# Editing a minibinder against holo-[acyl-carrier-protein] synthase

We start with a 70-residue minibinder, two helices joined by a loop, lying along the strands of its target, holo-[acyl-carrier-protein] synthase from candidate division TM6 bacterium RIFCSPHIGHO2_12_FULL_32_22.

Here is the target: MQIKIGCDLVNIERFKKSLENGGNLFLEKIFSPEELKNRNKIESLAGLFAAKEATFKALDITTDNWLNIRILKQKSGKPYLILDSIDLNFEYSCDISISHDGIYALAFVTFLIRE

And here is the starting binder: GNPDDLSLEELVEQLEEKFERHVEEIERKLEANGDGSDEAAALASIGRLARRLFPVAVRMVRRRFRRQQR

In silico complex, binder last:
């Protein structure tokens, strides 16, 4: 059993400016409709963005996979990850932790891998 | 046994090392590229966030490892 991790910090104010400049086209490039459901706070969207960035780092995959990584919420509010059209040559489980403080959001993803 | 198979203690050590490396790299970039942000406040926020998230990550790894021992 092996471990892969990724971590990313997002400046929420900078993220908000990107959203204002790019509008719905920016949102639709990054987030699926399922991910946007029940997420209307900028801190939550910035955390989700950070979690996708952290996933790119953990798996060493290109940033043109934004919509192939979906991060949804269980009823408890716990985030979980779905990979679409990304063929990993291993079985895995993934845990995601997201929080914000002030104008920063931090996400941390951990993949436990069985080969 | 499997030569690539890590014990729980080794997995937690790798998690700690990798997490610290990621946080240090983020801190280094903030120090080098301060972009309209108060550097001291940014570093304090990252510190608080890292301290909040790391124990959660460890607990999740321990929980999943125990489930796979069956």
């Amino acid at each position: 059993m092996q471990i892969k991790i990724g971590c990313d910090l997002v400046n929420i104010e900078r993220f908000k400016k990107s959203l204002e400049n790019g509008g719905n086209l920016f949102l639709e490039k990054i987030f699926s409709p399922e991910e946007l459901k029940n997420r209307n706070k900028i801190e939550s969207l910035a955390g989700l963005f950070a979690a996708k960035e952290a996933t790119f780092k953990a798996l060493d995959i290109t940033t043109d996979n934004w919509l192939n990584i979906r991060i949804l919420k269980q009823k408890s509010g716990k985030p979980y990850l779905i990979l679409d059209s990304i063929d990993l040559n291993f079985e895995y489980s993934c845990d995601i932790s997201i929080s914000h403080d002030g104008i920063y959001a931090l996400a941390f993803v951990t993949f436990l891998i069985r080969e | 046994g499997n030569p690539d198979d890590l014990s729980l203690e080794e997995l937690v050590e790798q998690l700690e090392e990798k997490f610290e490396r990621h946080v240090e790299e983020i801190e280094r970039k903030l120090e080098a590229n301060g972009d309209g942000s108060d550097e001291a406040a940014a570093l304090a926020s990252i510190g608080r966030l890292a301290r909040r998230l790391f124990p959660v990550a460890v607990r999740m790894v321990r929980r999943r490892f125990r489930r796979q021992q069956r």

The first helix follows the target's opening strand, from M1 to L9. The second crosses the target's D95, S99, D101, L106 and F108, while the loop reaches target Y104. Every structure and effect on binding here comes from prediction, not measurement. Each variant is built on the best design so far, the incumbent, and compared with it.

## L6→I + L11→V + F19→N + A42→H

This variant ranks far lower. It has no reliable predicted placement, so we can read only the old contacts. Binder L6 grazes target M1, L11 covers target M1 to I3, F19 meets target F108, and A42 meets target Y104. Losing hydrophobic surface or crowding the tyrosine could matter, but we cannot single out an edit.

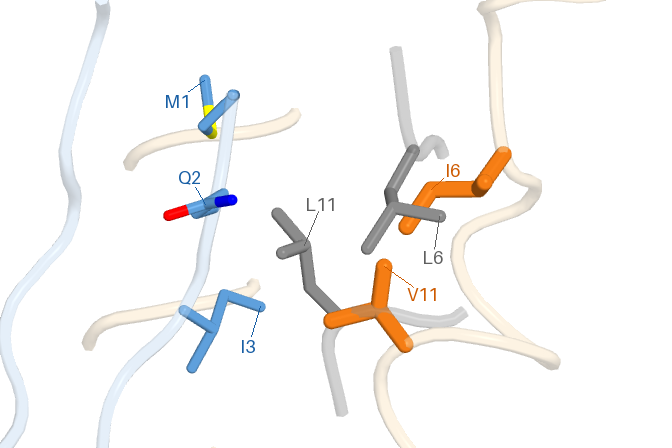
L11→V and L6→I beside target M1, Q2 and I3, with old side chains gray, new ones orange and target residues blue. In every panel, a dashed line is a polar contact in that particular model; some don't hold up in repeat predictions, and the text doesn't count them.

## Q68→M

Predicted affinity rises. Near the end of the second helix, glutamine touches only target M1. Methionine also reaches target L112 and R114, and its backbone hydrogen-bonds to that arginine. A flexible, nonpolar chain plausibly suits this patch between the target's two ends. The variant becomes the incumbent.

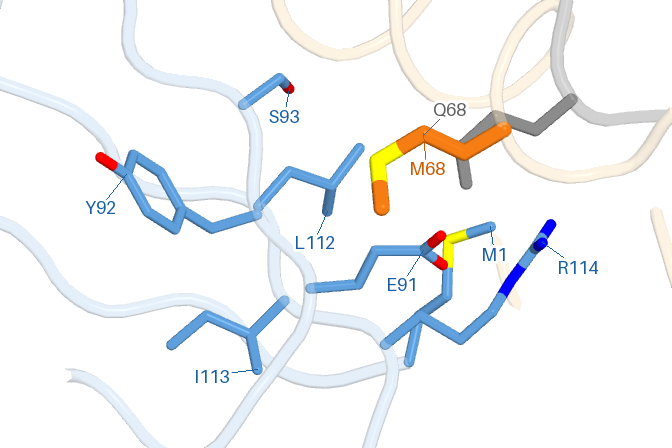
Q68→M with target M1, Y92, L112 and R114.

## S45→T

This edit is predicted to boost binding. On the second helix, serine only brushes target D101 and Y104 in the incumbent, whereas threonine rests against both. Its extra methyl probably fills a small gap while preserving the hydroxyl. We carry it forward.

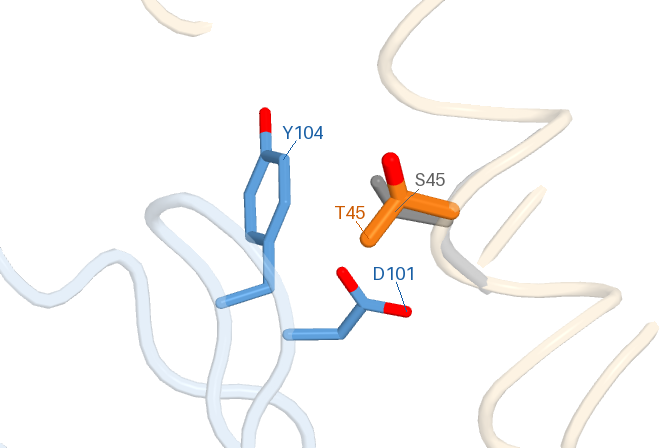
S45→T with target D101 and Y104.

## I26→K

Predicted affinity falls sharply. The first helix's isoleucine lies against target C7, D8 and L9. Lysine makes a salt bridge with target D8 but approaches the like-charged target K57, and the loop loses its hydrogen bonds from binder D35 to target N11 and binder S37 to target Y104. The bridge apparently cannot repay these losses, so isoleucine stays.

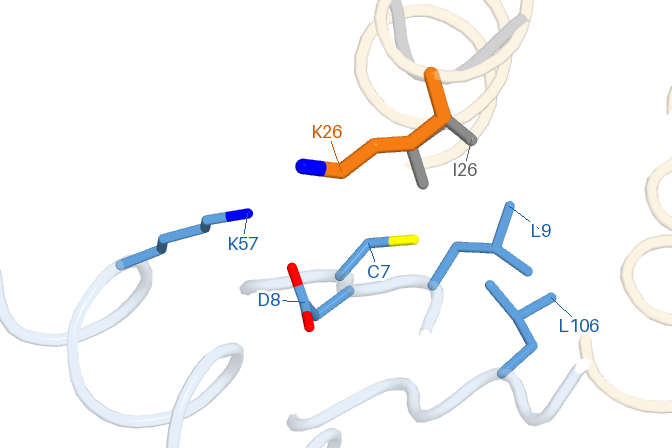
I26→K with target C7, D8, L9 and K57.

## K29→Q

The variant ranks lower, and we drop it. Neither side chain makes lasting contact with the target from this first-helix position. Binder D35 loses its bond to target N11, but the contacts do not explain why.

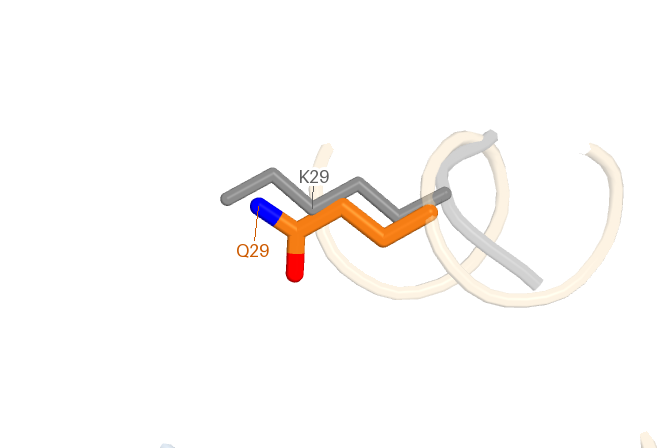
K29→Q, with no target residue near enough to draw.

## F19→K + H22→L + A42→R + Q69→N

Together, these edits are predicted to weaken binding greatly. In the incumbent, F19 touches target I5 and F108, H22 touches target I5 and C7, A42 meets target Y104, and Q69 skims target M1 and R114. The variant cannot be placed with confidence. Putting charges into nonpolar contacts is a plausible cause, though untested separately.

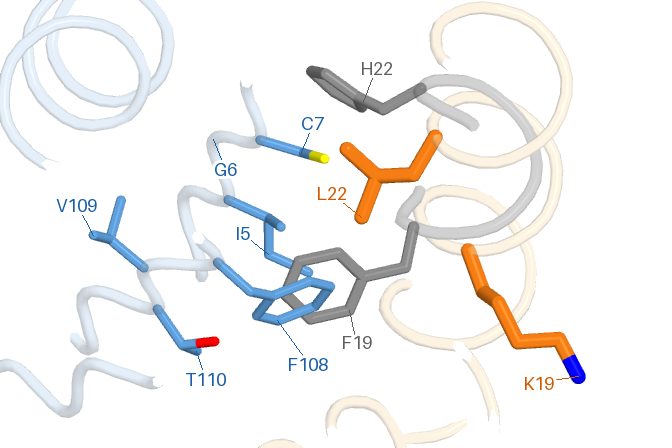
H22→L and F19→K with target I5, G6, C7 and F108.

## G34→E

This loop edit is predicted to diminish binding. Glycine hardly reaches target R14, and glutamate forms a salt bridge with it. Yet binder D35 and S37 lose their hydrogen bonds to target N11 and Y104. Perhaps the loop needs glycine's backbone freedom to present those neighbors. We keep glycine.

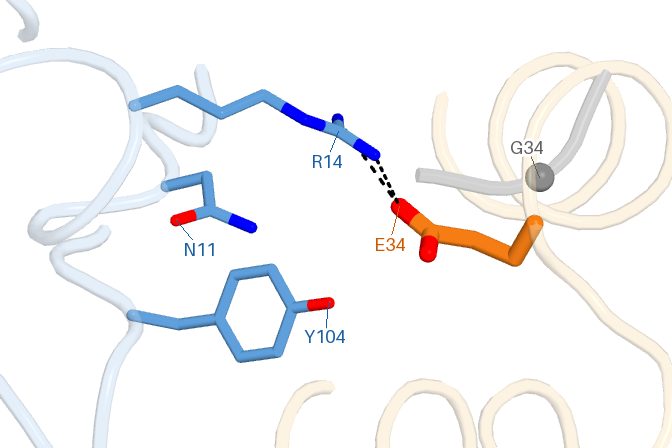
G34→E with target N11, R14 and Y104.

## L49→F

Predicted affinity falls steeply. From the second helix, leucine nestles among target S99, H100, D101, Y104 and L106. Phenylalanine retains only target S99 and L106, and the loop's bonds to target N11 and Y104 disappear. The rigid ring seems a poor fit, and the incumbent stands.

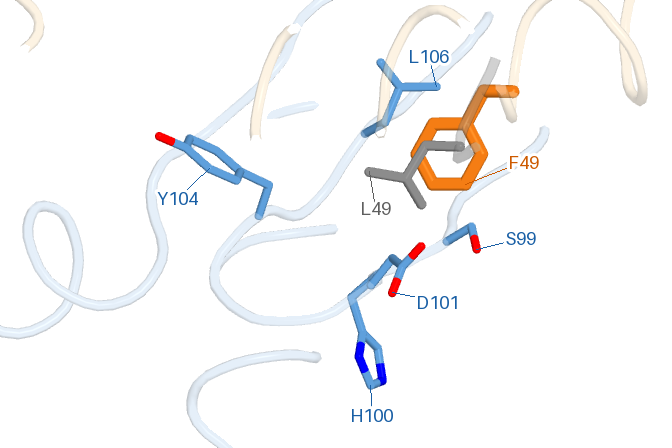
L49→F with target S99, H100, D101, Y104 and L106.

## L6→A + L49→M + A57→M + M60→Q

This combination ranks higher. Binder position 6 gives up a marginal contact with target M1. Along the second helix, M49 keeps all of leucine's partners, presumably bending where a ring cannot. M57 reaches target F108, whereas alanine only grazes target S97. Q60 preserves the contact with target D95 and adds a hydrogen bond to target S97. We cannot apportion the credit, and all four edits enter the incumbent.

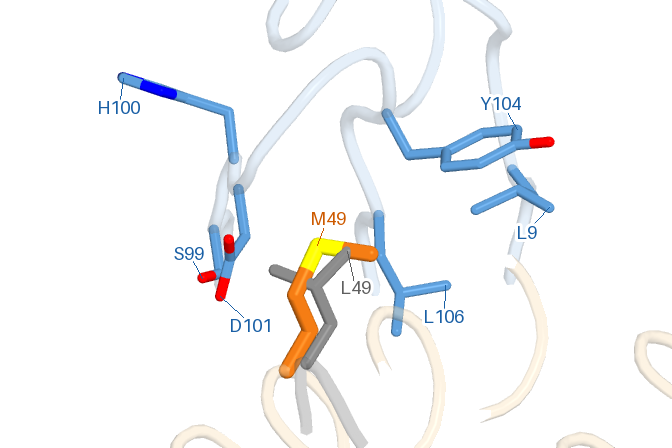
L49→M with target S99, H100, D101, Y104 and L106.

## K29→Q on the updated incumbent

This time predicted affinity holds steady. Again, neither residue engages the target, so the earlier penalty may depend on the surrounding design. Lysine remains.

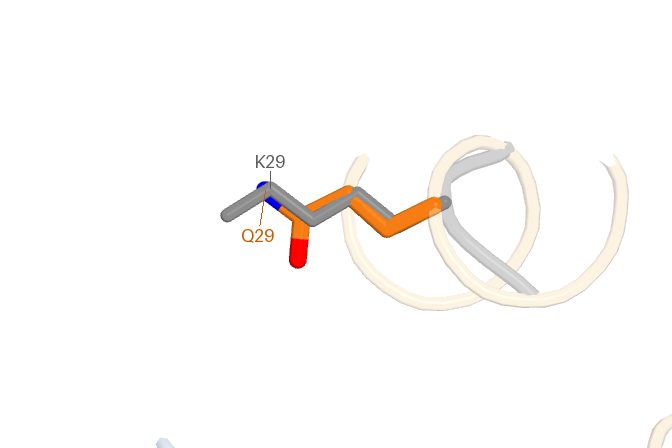
K29→Q, with no target residue within drawing range.

## F65→Y

The variant ranks about level. Late in the second helix, either ring leans on target M1, and the added hydroxyl finds no new partner. We retain phenylalanine.

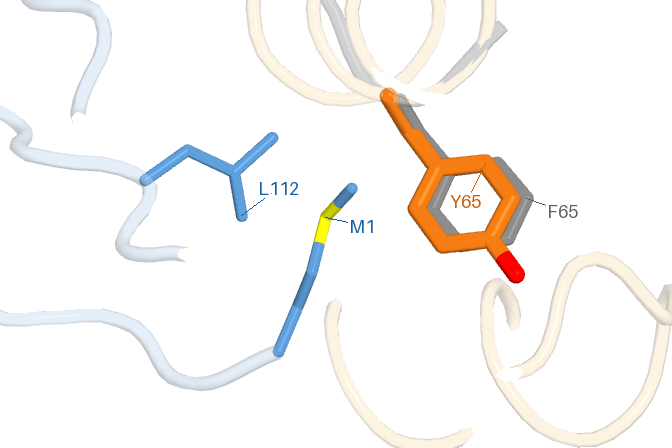
F65→Y with target M1 and L112.

## K18→R + H22→L + A42→G + F65→V

This set is predicted to diminish binding severely. Binder R18 keeps target I5 but loses I3, while binder L22 retains histidine's partners and adds target G6. Binder G42 nearly loses target Y104, and binder V65 trades target M1 for L112. Binder D35 also lets go of target N11 and Y104. Several small losses may add up, and we adopt none of these edits.

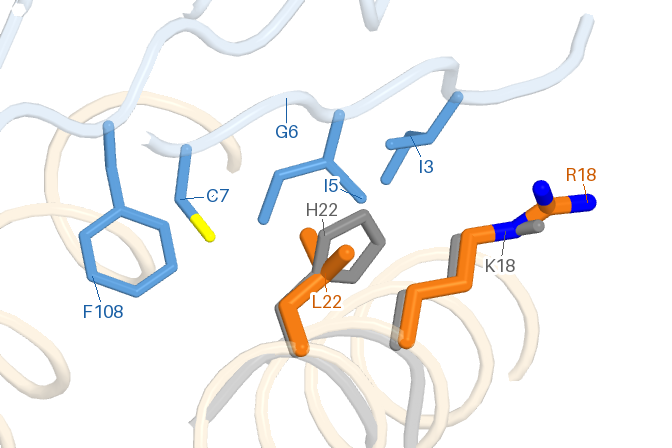
H22→L and K18→R with target I3, I5, G6, C7 and F108.

## F19→Y

Predicted binding is essentially unchanged. Both rings reach target F108 from the first helix, although binder H22 loses its own contact there. The site appears to tolerate a hydroxyl without rewarding it, so phenylalanine stays.

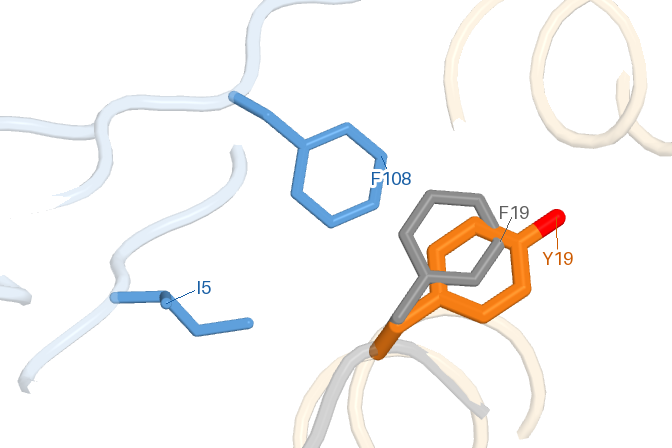
F19→Y with target I5 and F108.

## L53→F

This edit is predicted to weaken binding. In the middle of the second helix, leucine covers target S97, I98, S99 and L106. Phenylalanine adds target F108, but the loop loses hydrogen bonds to target N11 and Y104. Extra bulk may shift the binder enough to loosen the loop. We keep leucine.

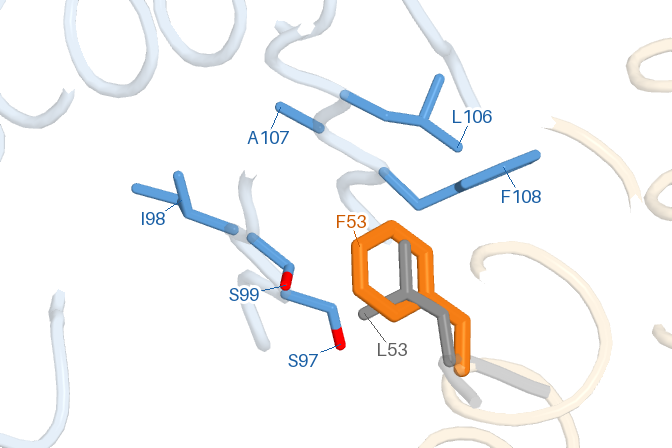
L53→F with target S97, I98, S99, L106 and F108.

## R64→I

Predicted affinity hardly moves. On the second helix, arginine forms a salt bridge with target D95 and bonds to the backbone of target C94, but sits near the positive target K78. Isoleucine exchanges all that for contact with target S93, C94 and L112. The gains and losses seem to balance, and arginine remains.

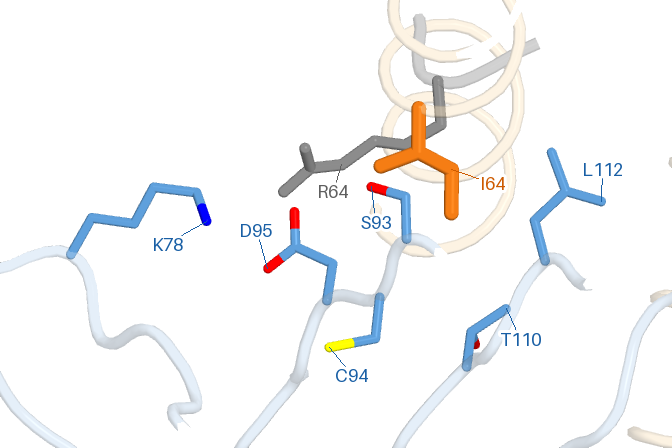
R64→I with target K78, S93, C94, D95 and L112.

## Q14→M

The variant ranks much the same. The first helix's glutamine skims target Q2 and I3, while methionine settles against that isoleucine. The contact may be too peripheral to matter, and we leave it out.

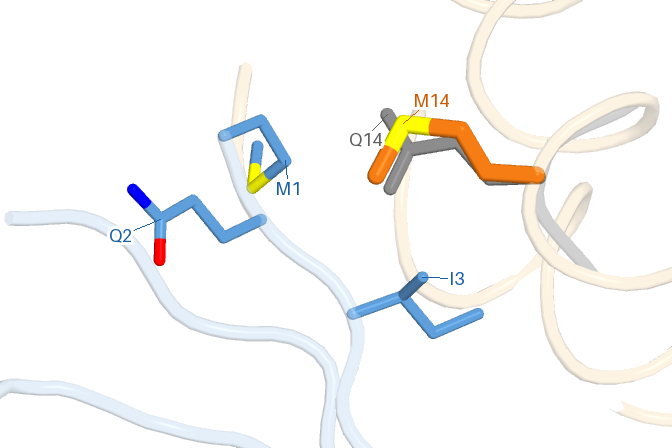
Q14→M with target M1, Q2 and I3.

## Q60→K

We see no real change in predicted binding. Lysine keeps glutamine's contact with target D95 and hydrogen bond to target S97, adding a bond to the backbone of target I96. Either long, polar chain seems adequate, and glutamine stays.

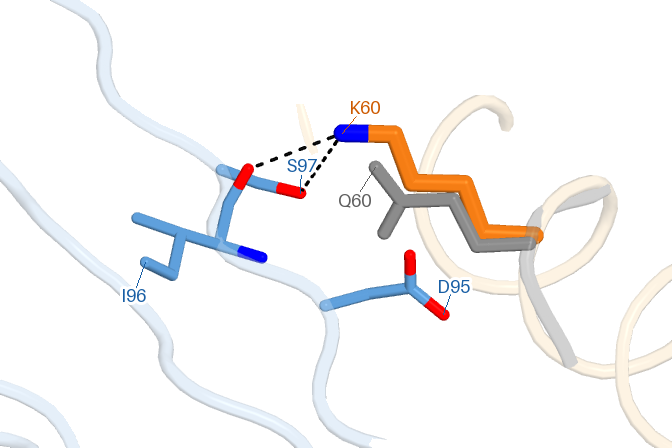
Q60→K with target D95, I96 and S97.

## M68→Y

Predicted affinity stays about even. Tyrosine still touches target M1, L112 and R114, though it loses target Y92 and the backbone hydrogen bond. Covering this patch may matter more than that bond. We keep methionine.

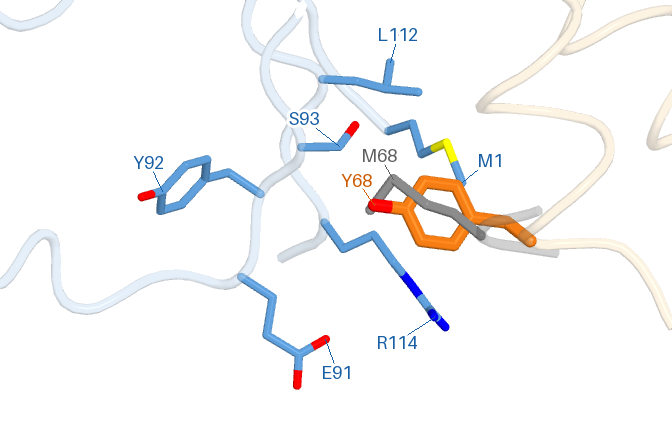
M68→Y with target M1, Y92, L112 and R114.

## What this target wants

The best design carries L6→A + S45→T + L49→M + A57→M + M60→Q + Q68→M. It ranks far higher than the start, with a confidently predicted interface.

Here is its sequence: GNPDDASLEELVEQLEEKFERHVEEIERKLEANGDGSDEAAALATIGRMARRLFPVMVRQVRRRFRRMQR

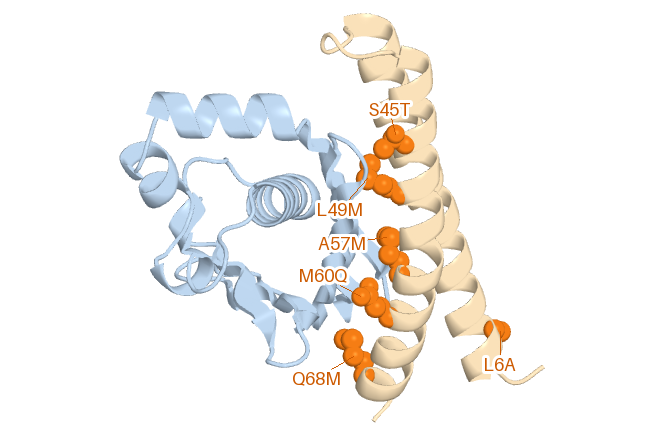
The final complex, with the target pale blue, the binder pale orange and side chains that differ from the start as orange spheres.

The predictions favor nonpolar coverage of the target's strands. On the binder's first helix, that means L11 against target M1 and I3, an aromatic ring at 19 against target F108, and isoleucine at 26 against target C7 and L9. On the second, they favor leucine or methionine at 49, leucine at 53, and a large, mostly nonpolar side chain at 68 beside target M1 and L112.

Around target D101 and Y104, they prefer threonine to serine at binder position 45. Binder R48 and R52 pair with target D101, and binder A42 meets target Y104, though none is tested alone. Binder position 60 accepts glutamine or lysine beside target S97, and 64 accepts arginine or isoleucine.

Finally, the predictions favor keeping the binder's loop intact, with G34 in place and D35 and S37 bonded to target N11 and Y104, since losing those bonds repeatedly accompanies a lower rank. They argue against phenylalanine at binder positions 49 and 53, and against gaining a salt bridge at 26 or 34 at the expense of contacts already made.